The target was an EfeO-type cupredoxin-like domain-containing protein from unclassified Elusimicrobiota.

Target sequence: MNKLWVFFAVLLTVNLANAADMEFTVVAIESEGAKFWIPGSLIVKKGSKVKINRVNAIKSEPNTHGYAIDEFGIKQVIARGEPKAVTFTADKTGLFAIYCHQHPKHIGGQLLVIDK

Starting antibody Fv, with heavy (H:) and light (L:) chains each numbered sequentially: VH: DVQLQESGPSLVKPSQTLSLTCSVTGDSITRNSWSWIRKFPGNRLEYMGYVLTDGDALYNPSLKSRISITRDTSKNQYYLDLNSVTTEDTATYYCANLELDYWGQGTLVTVSA VL: DIVLTQSPATLSVTPGNSVSLSCRASQSVAKLLHWYQQKSHESPRLLIKFVNKLESGIPSRFSGSGSGTDFTLSINSVETEDFGMYFCQQDYKGKYTFGGGTKLEIK

Here is the predicted structure of the unmutated complex.
Amino acid sequence: MNKLWVFFAVLLTVNLANAADMEFTVVAIESEGAKFWIPGSLIVKKGSKVKINRVNAIKSEPNTHGYAIDEFGIKQVIARGEPKAVTFTADKTGLFAIYCHQHPKHIGGQLLVIDK
Amino acid sequence: DVQLQESGPSLVKPSQTLSLTCSVTGDSITRNSWSWIRKFPGNRLEYMGYVLTDGDALYNPSLKSRISITRDTSKNQYYLDLNSVTTEDTATYYCANLELDYWGQGTLVTVSA
Amino acid sequence: DIVLTQSPATLSVTPGNSVSLSCRASQSVAKLLHWYQQKSHESPRLLIKFVNKLESGIPSRFSGSGSGTDFTLSINSVETEDFGMYFCQQDYKGKYTFGGGTKLEIK
Repeated sequence: MNKLWVFFAVLLTVNLANAADMEFTVVAIESEGAKFWIPGSLIVKKGSKVKINRVNAIKSEPNTHGYAIDEFGIKQVIARGEPKAVTFTADKTGLFAIYCHQHPKHIGGQLLVIDK
Repeated sequence: DVQLQESGPSLVKPSQTLSLTCSVTGDSITRNSWSWIRKFPGNRLEYMGYVLTDGDALYNPSLKSRISITRDTSKNQYYLDLNSVTTEDTATYYCANLELDYWGQGTLVTVSA
Repeated sequence: DIVLTQSPATLSVTPGNSVSLSCRASQSVAKLLHWYQQKSHESPRLLIKFVNKLESGIPSRFSGSGSGTDFTLSINSVETEDFGMYFCQQDYKGKYTFGGGTKLEIK
């Protein structure tokens, strides 16, 4: 029996330092002249540590798109090719707008924080 | 580094249009939204409005009938037009980015006969 | 319209002492409350974003606290360069307003 094979399997490590309870990736895209984040809406439990990775894939100019959730102090401009992460604790329940603060007329979404 | 500089007349007569230019260097104005703010004598600040990334604008409702904010992307400039001014429009006018962390130096505009 | 009320209007302090400046909102602005300093003949300078996030290059003697409607800017051991005007500002739901300001002056 080759103990070296078992040793290699055990050494597969995942770096979980500072891991969030929930992690999302949202991508800004453009379709038919509209700019928006996909997925546009998120659901989390109250008390969750949440990480949102924002990636801008819009090819046209302007090549920036805003990501704001005011109730959690999230408000950042995300440029094409310059992804940004944000981490927060979803410490209050409710339905909160996700929107582009650079252009509020863009299609928005929602963060739902549920108590269970 | 983003830099902003206001330019325009320092004296405007009542009933005329106040017109100011903000010249932006260090970034393209198409990459953000851009603000106009004014400070009255007595140190009160008023947010006037901003030009959006697509060239539309949003305005302070108190100014909506008199204000226009536009831009010229080829010159990397944006503009304030405030119609029908009175002496109450005497203020120092600032341009700034949307986040309000980069400001111009300000230009004093006096409205006087 | 969200009104920001700053108090006191004027605060006289001897350098080396600590001070607190108040900003009260007429309705909740969540964490969308920011602090600016403006010295004579200068543009406003951002000190603190989102209640308590100190901007790069701002001395650690500045701090912010509060949430919702009640906010405080604290300056520990005031230095002579700190005298000037202080403004709070909110941008909840894309609507921008400023407080009336507090003048920090030498006693």

All structures and effects described here came from computation, and none was measured by experiment.

The first design combined H:S33A and H:L52Y. H:Ser33 had hydrogen-bonded to the backbone of the target's Gln102, and H:Leu52 had rested against its His103 (target residues carry no prefix). With these mutations, the binder was predicted to hold the target more firmly, and this became the working design. H:Ala33 only grazed Gln102, but H:Tyr52 lay across both Gln102 and His103. The broader ring may have covered this loop better, though the two mutations were not separated.

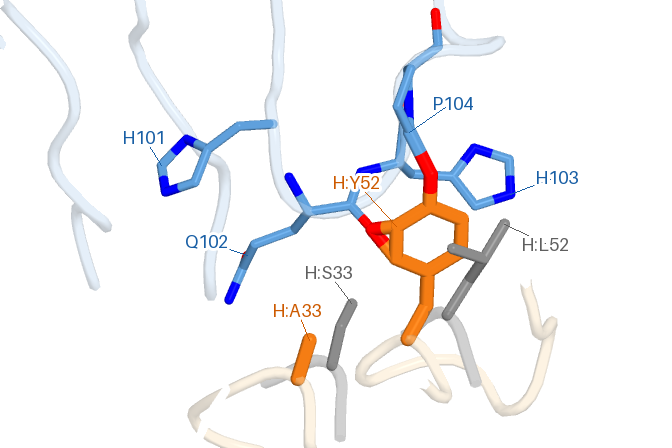
H:L52Y and H:S33A beside target residues His101 to Pro104, with old side chains gray, new ones orange and the target's residues blue. Each close-up shows one of several predicted models, with close polar atoms joined by dashes; the text follows the consensus of the predictions, so the two can differ.

H:E99R replaced a CDR-H3 glutamate that hydrogen-bonded to His101. Applied to this binder, it yielded a far looser predicted binder, with no reliable placement on the target. A longer, positive side chain presumably could not stand in for the carboxylate.

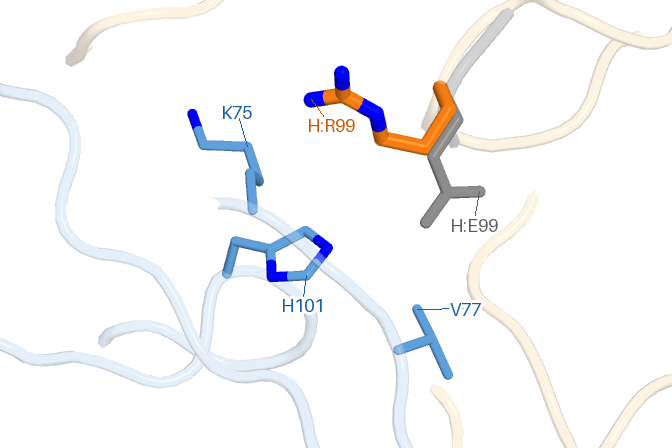
H:E99R laid onto the earlier pose, near Lys75, Val77 and His101.

H:R31S removed a CDR-H1 arginine that formed a salt bridge with Glu82. The prediction made it a likely improvement, and it was carried forward. H:Ser31 bonded to Thr64 through its backbone, and H:Asp54 regained a hydrogen bond to His103. The salt bridge was evidently dispensable, and a small residue may have let the loop settle more easily.

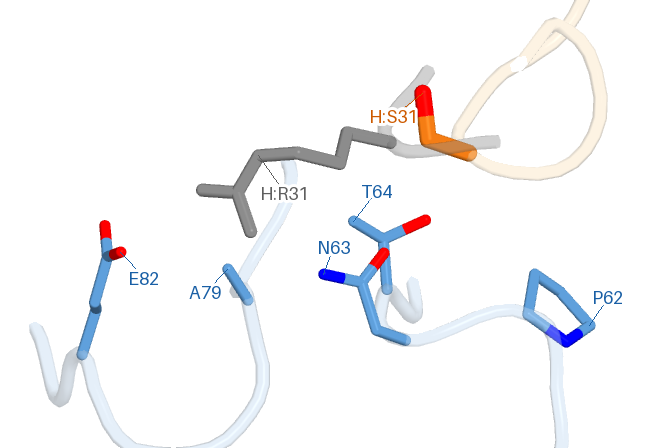
H:R31S with Asn63, Thr64 and Glu82.

The next design brought together H:T53R, H:D54A, L:L32Y and L:Y92R. H:Thr53 had touched Pro62 and H:Asp54 had bonded to His103, while L:Leu32 lay against Asp70, Gly73 and Lys75, and L:Tyr92 against Asp70 and Glu71. Should all four be made, the model indicated, recognition would deteriorate sharply. No trustworthy pose emerged, and with both chains disturbed, no single mutation could be blamed.

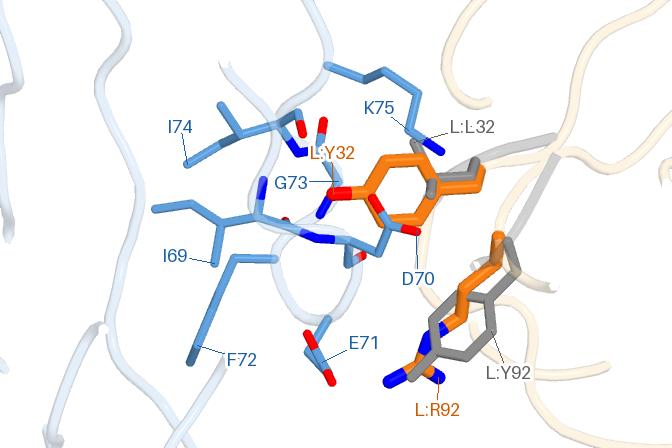
L:L32Y and L:Y92R laid onto the earlier pose, along target residues Ile69 to Lys75.

L:K93R altered a CDR-L3 lysine that lay against Asp70, bonded to it through the backbone and formed a salt bridge with Glu71. What it did, basically, was reduce predicted binding. The arginine kept only the backbone bond, so in this setting matching the charge was apparently not enough to preserve the salt bridge.

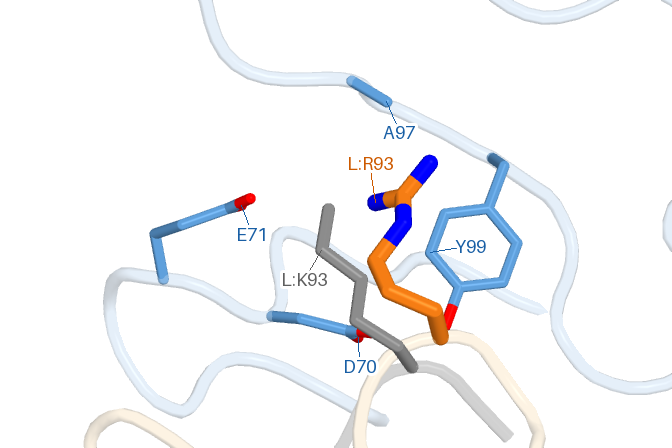
L:K93R with Asp70, Glu71 and Tyr99.

L:A30G took away a methyl group that rested on Glu71. The model suggested that this hindered recognition. The glycine scarcely reached Asp70 or Glu71, and the lost packing or a more flexible CDR-L1 could have been responsible.

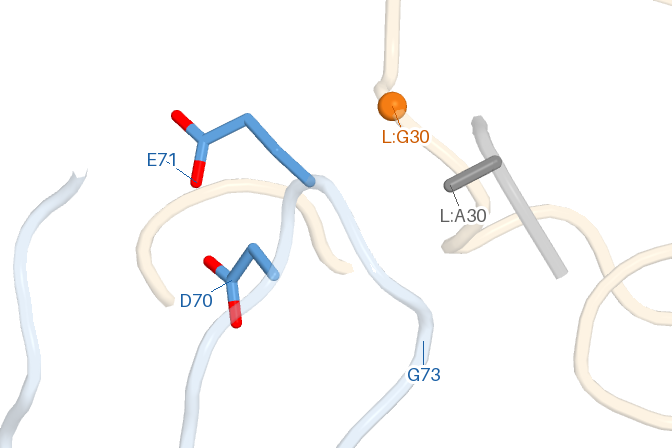
L:A30G with Asp70, Glu71 and Gly73.

H:Y50F, L:L32M, L:K93R and L:G94N came next. H:Tyr50 had bonded to the backbone of His101, L:Leu32 and L:Lys93 had engaged the stretch from Asp70 to Lys75, and L:Gly94 had only brushed Asp70, Lys75 and Tyr99. With these mutations, the binder held the target more firmly in the prediction, and this became the working design.

H:Phe50 made no lasting contact, but L:Asn94 took over the bond to the His101 backbone and packed against Tyr99 and His101. L:Met32 lay on Asp70 and Gly73, and L:Arg93 now formed salt bridges with both Asp70 and Glu71. H:Ala33 and H:Thr53 also gained backbone hydrogen bonds to Gln102. Filling the space beside the old glycine was a plausible contribution, but none of the four could be credited individually.

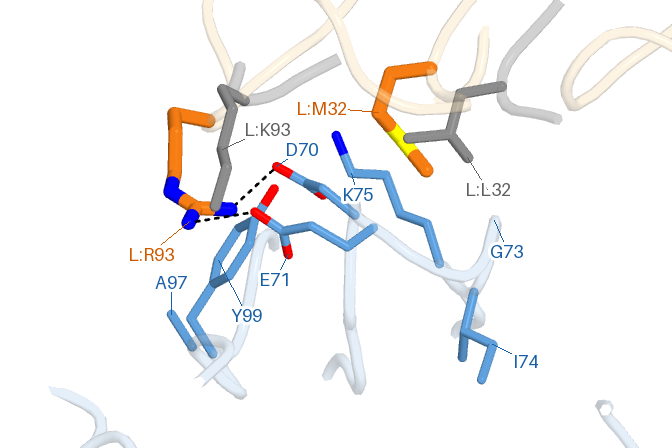
L:L32M and L:K93R with Asp70, Glu71, Gly73 and Lys75.

Another design combined H:S31R, H:Y52L, H:L58I and L:Y92R. H:Ser31 had bonded to Thr64, H:Tyr52 had covered Gln102 to Pro104, and H:Leu58 had no stable partner. L:Tyr92 had packed against Asp70 and bonded to Glu71. The set yielded a much looser predicted binder. H:Arg31 and L:Arg92 made salt bridges with Glu82 and Glu71, and H:Ile58 reached Pro104, but H:Leu52 touched only Pro104 and the backbone bonds to Gln102 disappeared. The new ion pairs apparently could not compensate.

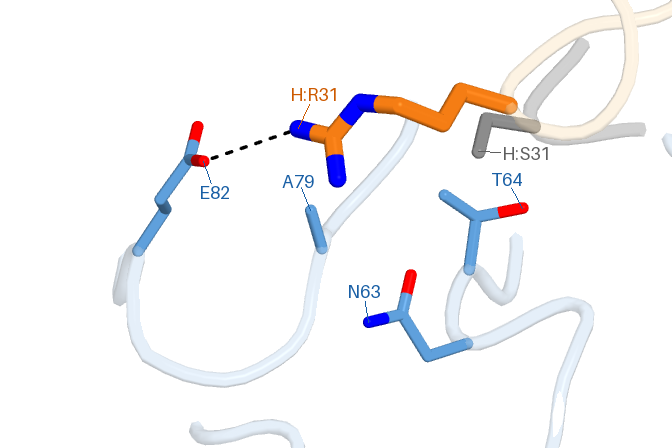
H:S31R with Asn63, Thr64 and Glu82.

H:D54Y, L:F50R, L:Y92W and L:Y96Q changed residues that had respectively touched Pro104, packed against Gly73 and Lys75, engaged Asp70 and Glu71, and grazed Lys75. Together they were predicted to be a major setback. H:Tyr54 reached Lys35, Pro62 and His103, but H:Thr53 let go of Gln102. L:Arg50 bonded to the Gly73 backbone while leaving Lys75, L:Trp92 packed without the bond to Glu71, and L:Gln96 found no partner. The bulk at H:54 may have displaced its neighbor, though this was not isolated.

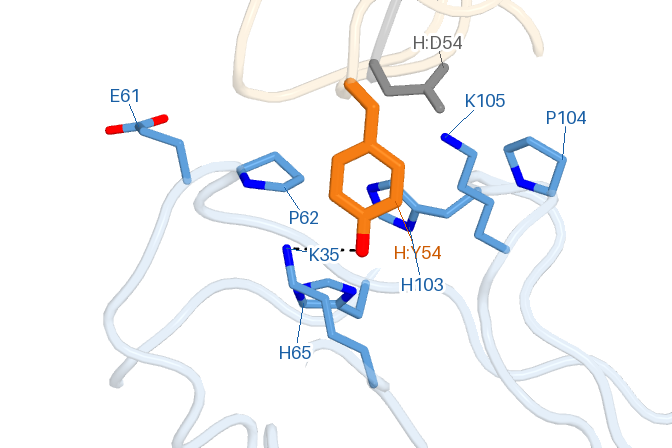
H:D54Y with Lys35, Pro62, His103 and Pro104.

H:F50Y and H:L58E altered two CDR-H2 residues with no persistent target contact. Were both made, recognition was expected to continue essentially unaltered, so the working design stayed. Neither new side chain engaged the target. The tyrosine did not recover its bond to His101, perhaps because L:Asn94 now filled that role.

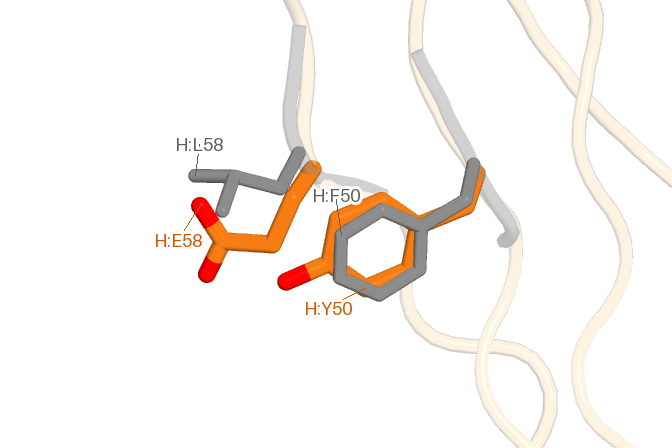
H:F50Y and H:L58E, with no target residue close enough to be drawn.

H:T30S, L:K31R, L:R93K and L:Y96S were then tried together. H:Thr30 had brushed Glu61 and Pro62, and L:Tyr96 had brushed Lys75. L:Lys31 had lain on Phe72 and Gly73 near the like charge of Lys92, and L:Arg93 had paired with Asp70 and Glu71. What the set did, basically, was leave predicted binding as it was. The serines made little or no contact, L:Arg31 packed as the lysine had, and L:Lys93 kept only its backbone bond to Asp70. The salt bridges at L:93 therefore seemed dispensable, unless other changes offset their loss.

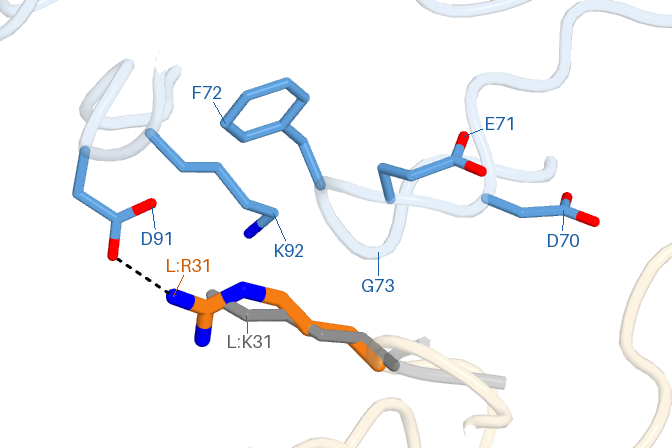
L:K31R with Phe72, Gly73 and Lys92.

L:A30G returned on the current working design, where the alanine still touched Glu71. The model suggested that it did not appreciably affect recognition. The glycine again lost nearly all contact, while H:Thr53 picked up His103. The methyl group's value seemed to depend on the surrounding interface.

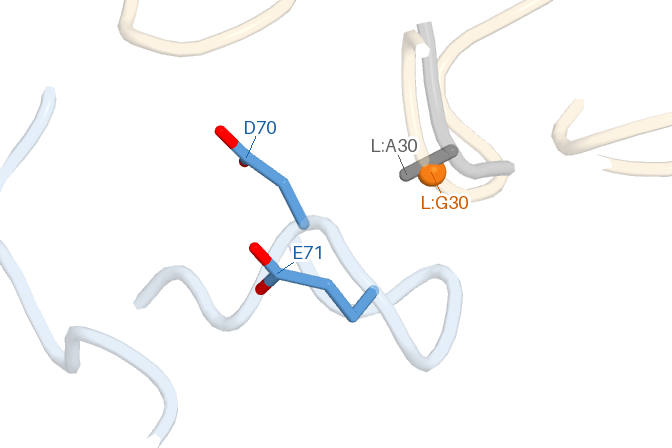
L:A30G with Asp70 and Glu71.

H:L58E was tested alone, at a leucine with no regular target partner. With it, the binder was predicted to hold the target about as firmly. The glutamate also stayed clear, which probably explained why the added charge was tolerated.

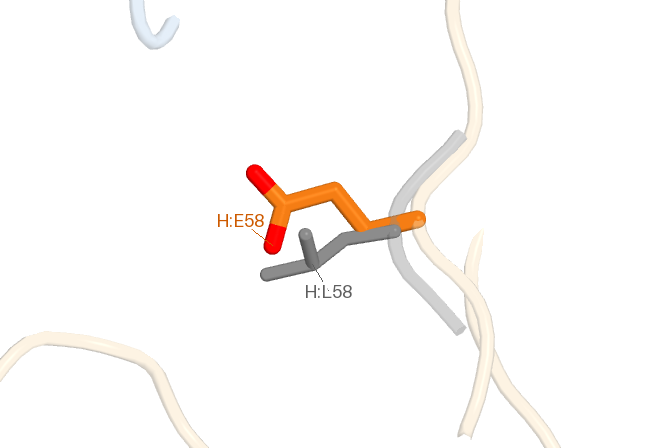
H:L58E, with no target residue near enough to be shown.

L:Y92D replaced the ring that lay on Asp70 and hydrogen-bonded to Glu71. Applied to this binder, it yielded a looser predicted binder. The aspartate lost both interactions and put a negative charge beside Asp70, so repulsion probably added to the cost of the missing ring.

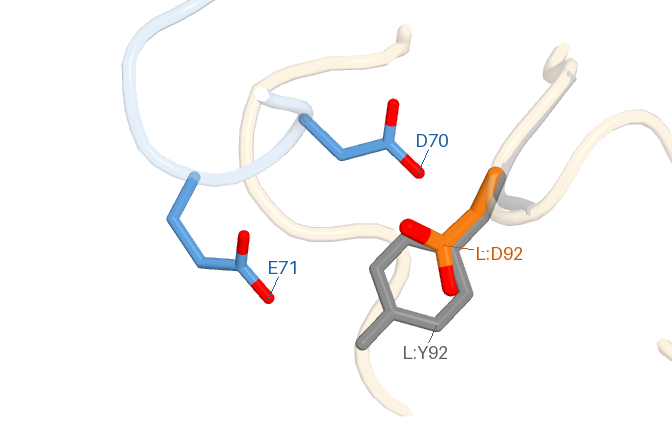
L:Y92D with Asp70 and Glu71.

H:L58E and L:A30G were paired, changing the idle leucine and the alanine against Glu71. By the prediction, this was likely a wash. The glutamate made no stable contact and the glycine very little, consistent with their separate results on this working design.

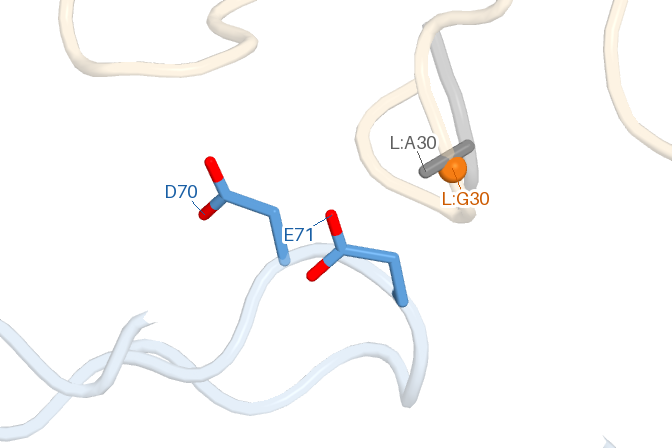
L:A30G, from the pairing with H:L58E, beside Asp70 and Glu71.

H:F50Y was combined with L:K53E, at two positions without sustained target contact. Should both be made, the model indicated, recognition would deteriorate. H:Tyr50 just reached Pro104 and L:Glu53 stayed clear, yet H:Ala33, H:Tyr52 and H:Thr53 all lost interactions with Gln102. Since H:F50Y had been tolerated alongside H:L58E, suspicion fell on the charge reversal, but the contacts did not show how it would act.

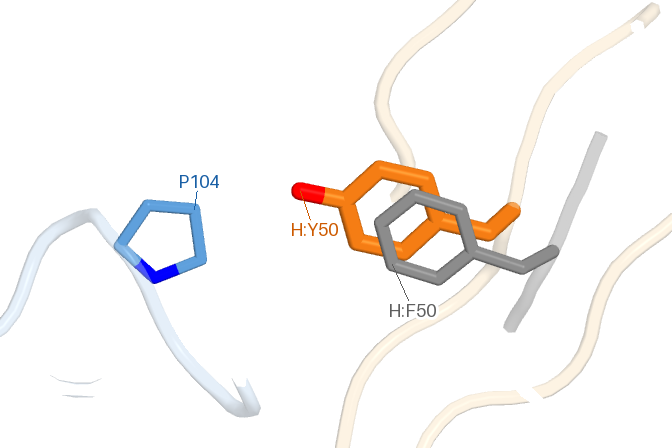
H:F50Y with Pro104.

H:S31R and H:Y52L restored the starting residues in place of the serine bonded to Thr64 and the tyrosine spanning Gln102 to Pro104. Their basic effect was to reduce predicted binding. H:Arg31 kept the Thr64 bond and regained Glu82, but H:Leu52 missed His103, and the backbone bonds to Gln102 were lost again. This supported the earlier gains and suggested that these reversions explained part of the larger drop seen with H:L58I and L:Y92R added.

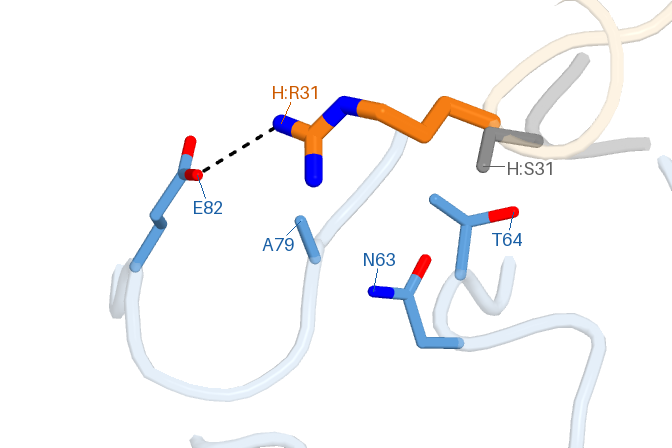
H:S31R with Asn63, Thr64, Ala79 and Glu82.

H:S31P, L:F50Y, L:D91E and L:Y92L were made together. H:Ser31 had bonded to Thr64, L:Phe50 had packed against Gly73 and Lys75, L:Asp91 had formed a salt bridge with Lys75, and L:Tyr92 had engaged Asp70 and Glu71. The model suggested that the set severely hindered recognition. H:Pro31 kept the Thr64 bond and L:Glu91 the salt bridge, but L:Tyr50 hardly reached Lys75 and L:Leu92 lost Glu71. The binder shifted on the target and gave up backbone bonds to Gln102, so the cost may have come from the overall seating.

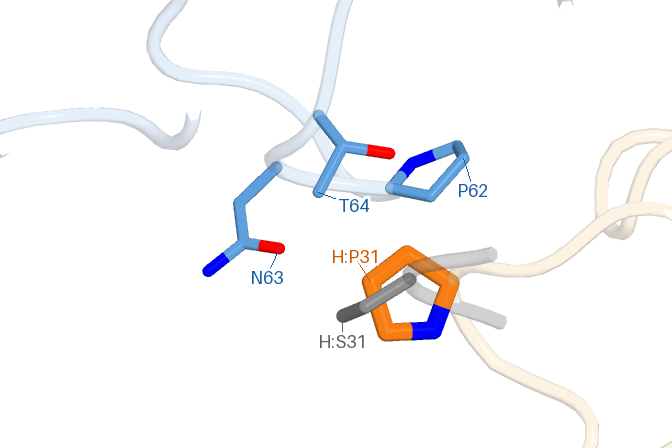
H:S31P with Pro62, Asn63 and Thr64.

The best design overall was thus the seventh, carrying H:R31S, H:S33A, H:Y50F, H:L52Y, L:L32M, L:K93R and L:G94N. It had a confidently modelled interface and was predicted to bind far better than the starting antibody.

Its sequence was: VH: DVQLQESGPSLVKPSQTLSLTCSVTGDSITSNAWSWIRKFPGNRLEYMGFVYTDGDALYNPSLKSRISITRDTSKNQYYLDLNSVTTEDTATYYCANLELDYWGQGTLVTVSA VL: DIVLTQSPATLSVTPGNSVSLSCRASQSVAKMLHWYQQKSHESPRLLIKFVNKLESGIPSRFSGSGSGTDFTLSINSVETEDFGMYFCQQDYRNKYTFGGGTKLEIK

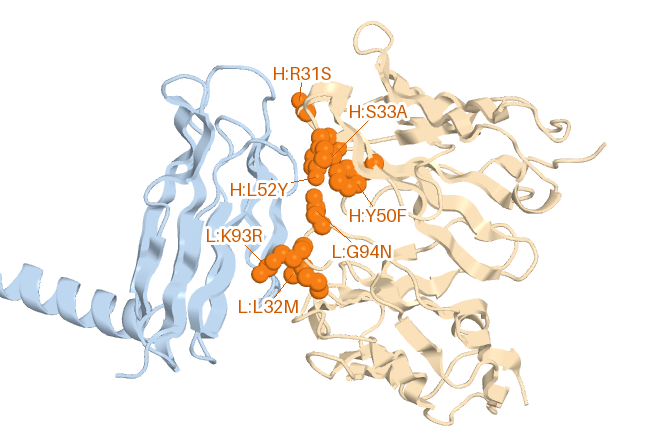
The whole final complex, with the target pale blue, the binder pale orange and the side chains that differ from the start as orange spheres.

The predictions favored a binder that gripped two stretches of the target. At His101 to Pro104, they favored an aromatic ring at H:52, glutamate at H:99 and leucine at H:98, with compact H:Ala33 and H:Thr53 bonding to Gln102 through their backbones. Once formed, those bonds were lost only in designs predicted to be weaker. A small serine suited H:31 beside Thr64, and L:Asn94 supplied a polar partner for the His101 backbone.

Along Asp70 to Lys75, the favored arrangement had tyrosine at L:92 against the acidic pair, aspartate at L:91 paired with Lys75, and hydrophobic side chains at L:32 and L:50 over Gly73. A basic residue sat at L:93, with the choice of lysine or arginine depending on context. H:58 tolerated an acid, and L:30 tolerated glycine only in the later background.

The predictions argued against arginine at H:99, an acid at L:92 and, less certainly, an acid at L:53 or bulky residues at H:53 and H:54. Above all, they disfavored gaining outlying salt bridges at the expense of the close fit around Gln102.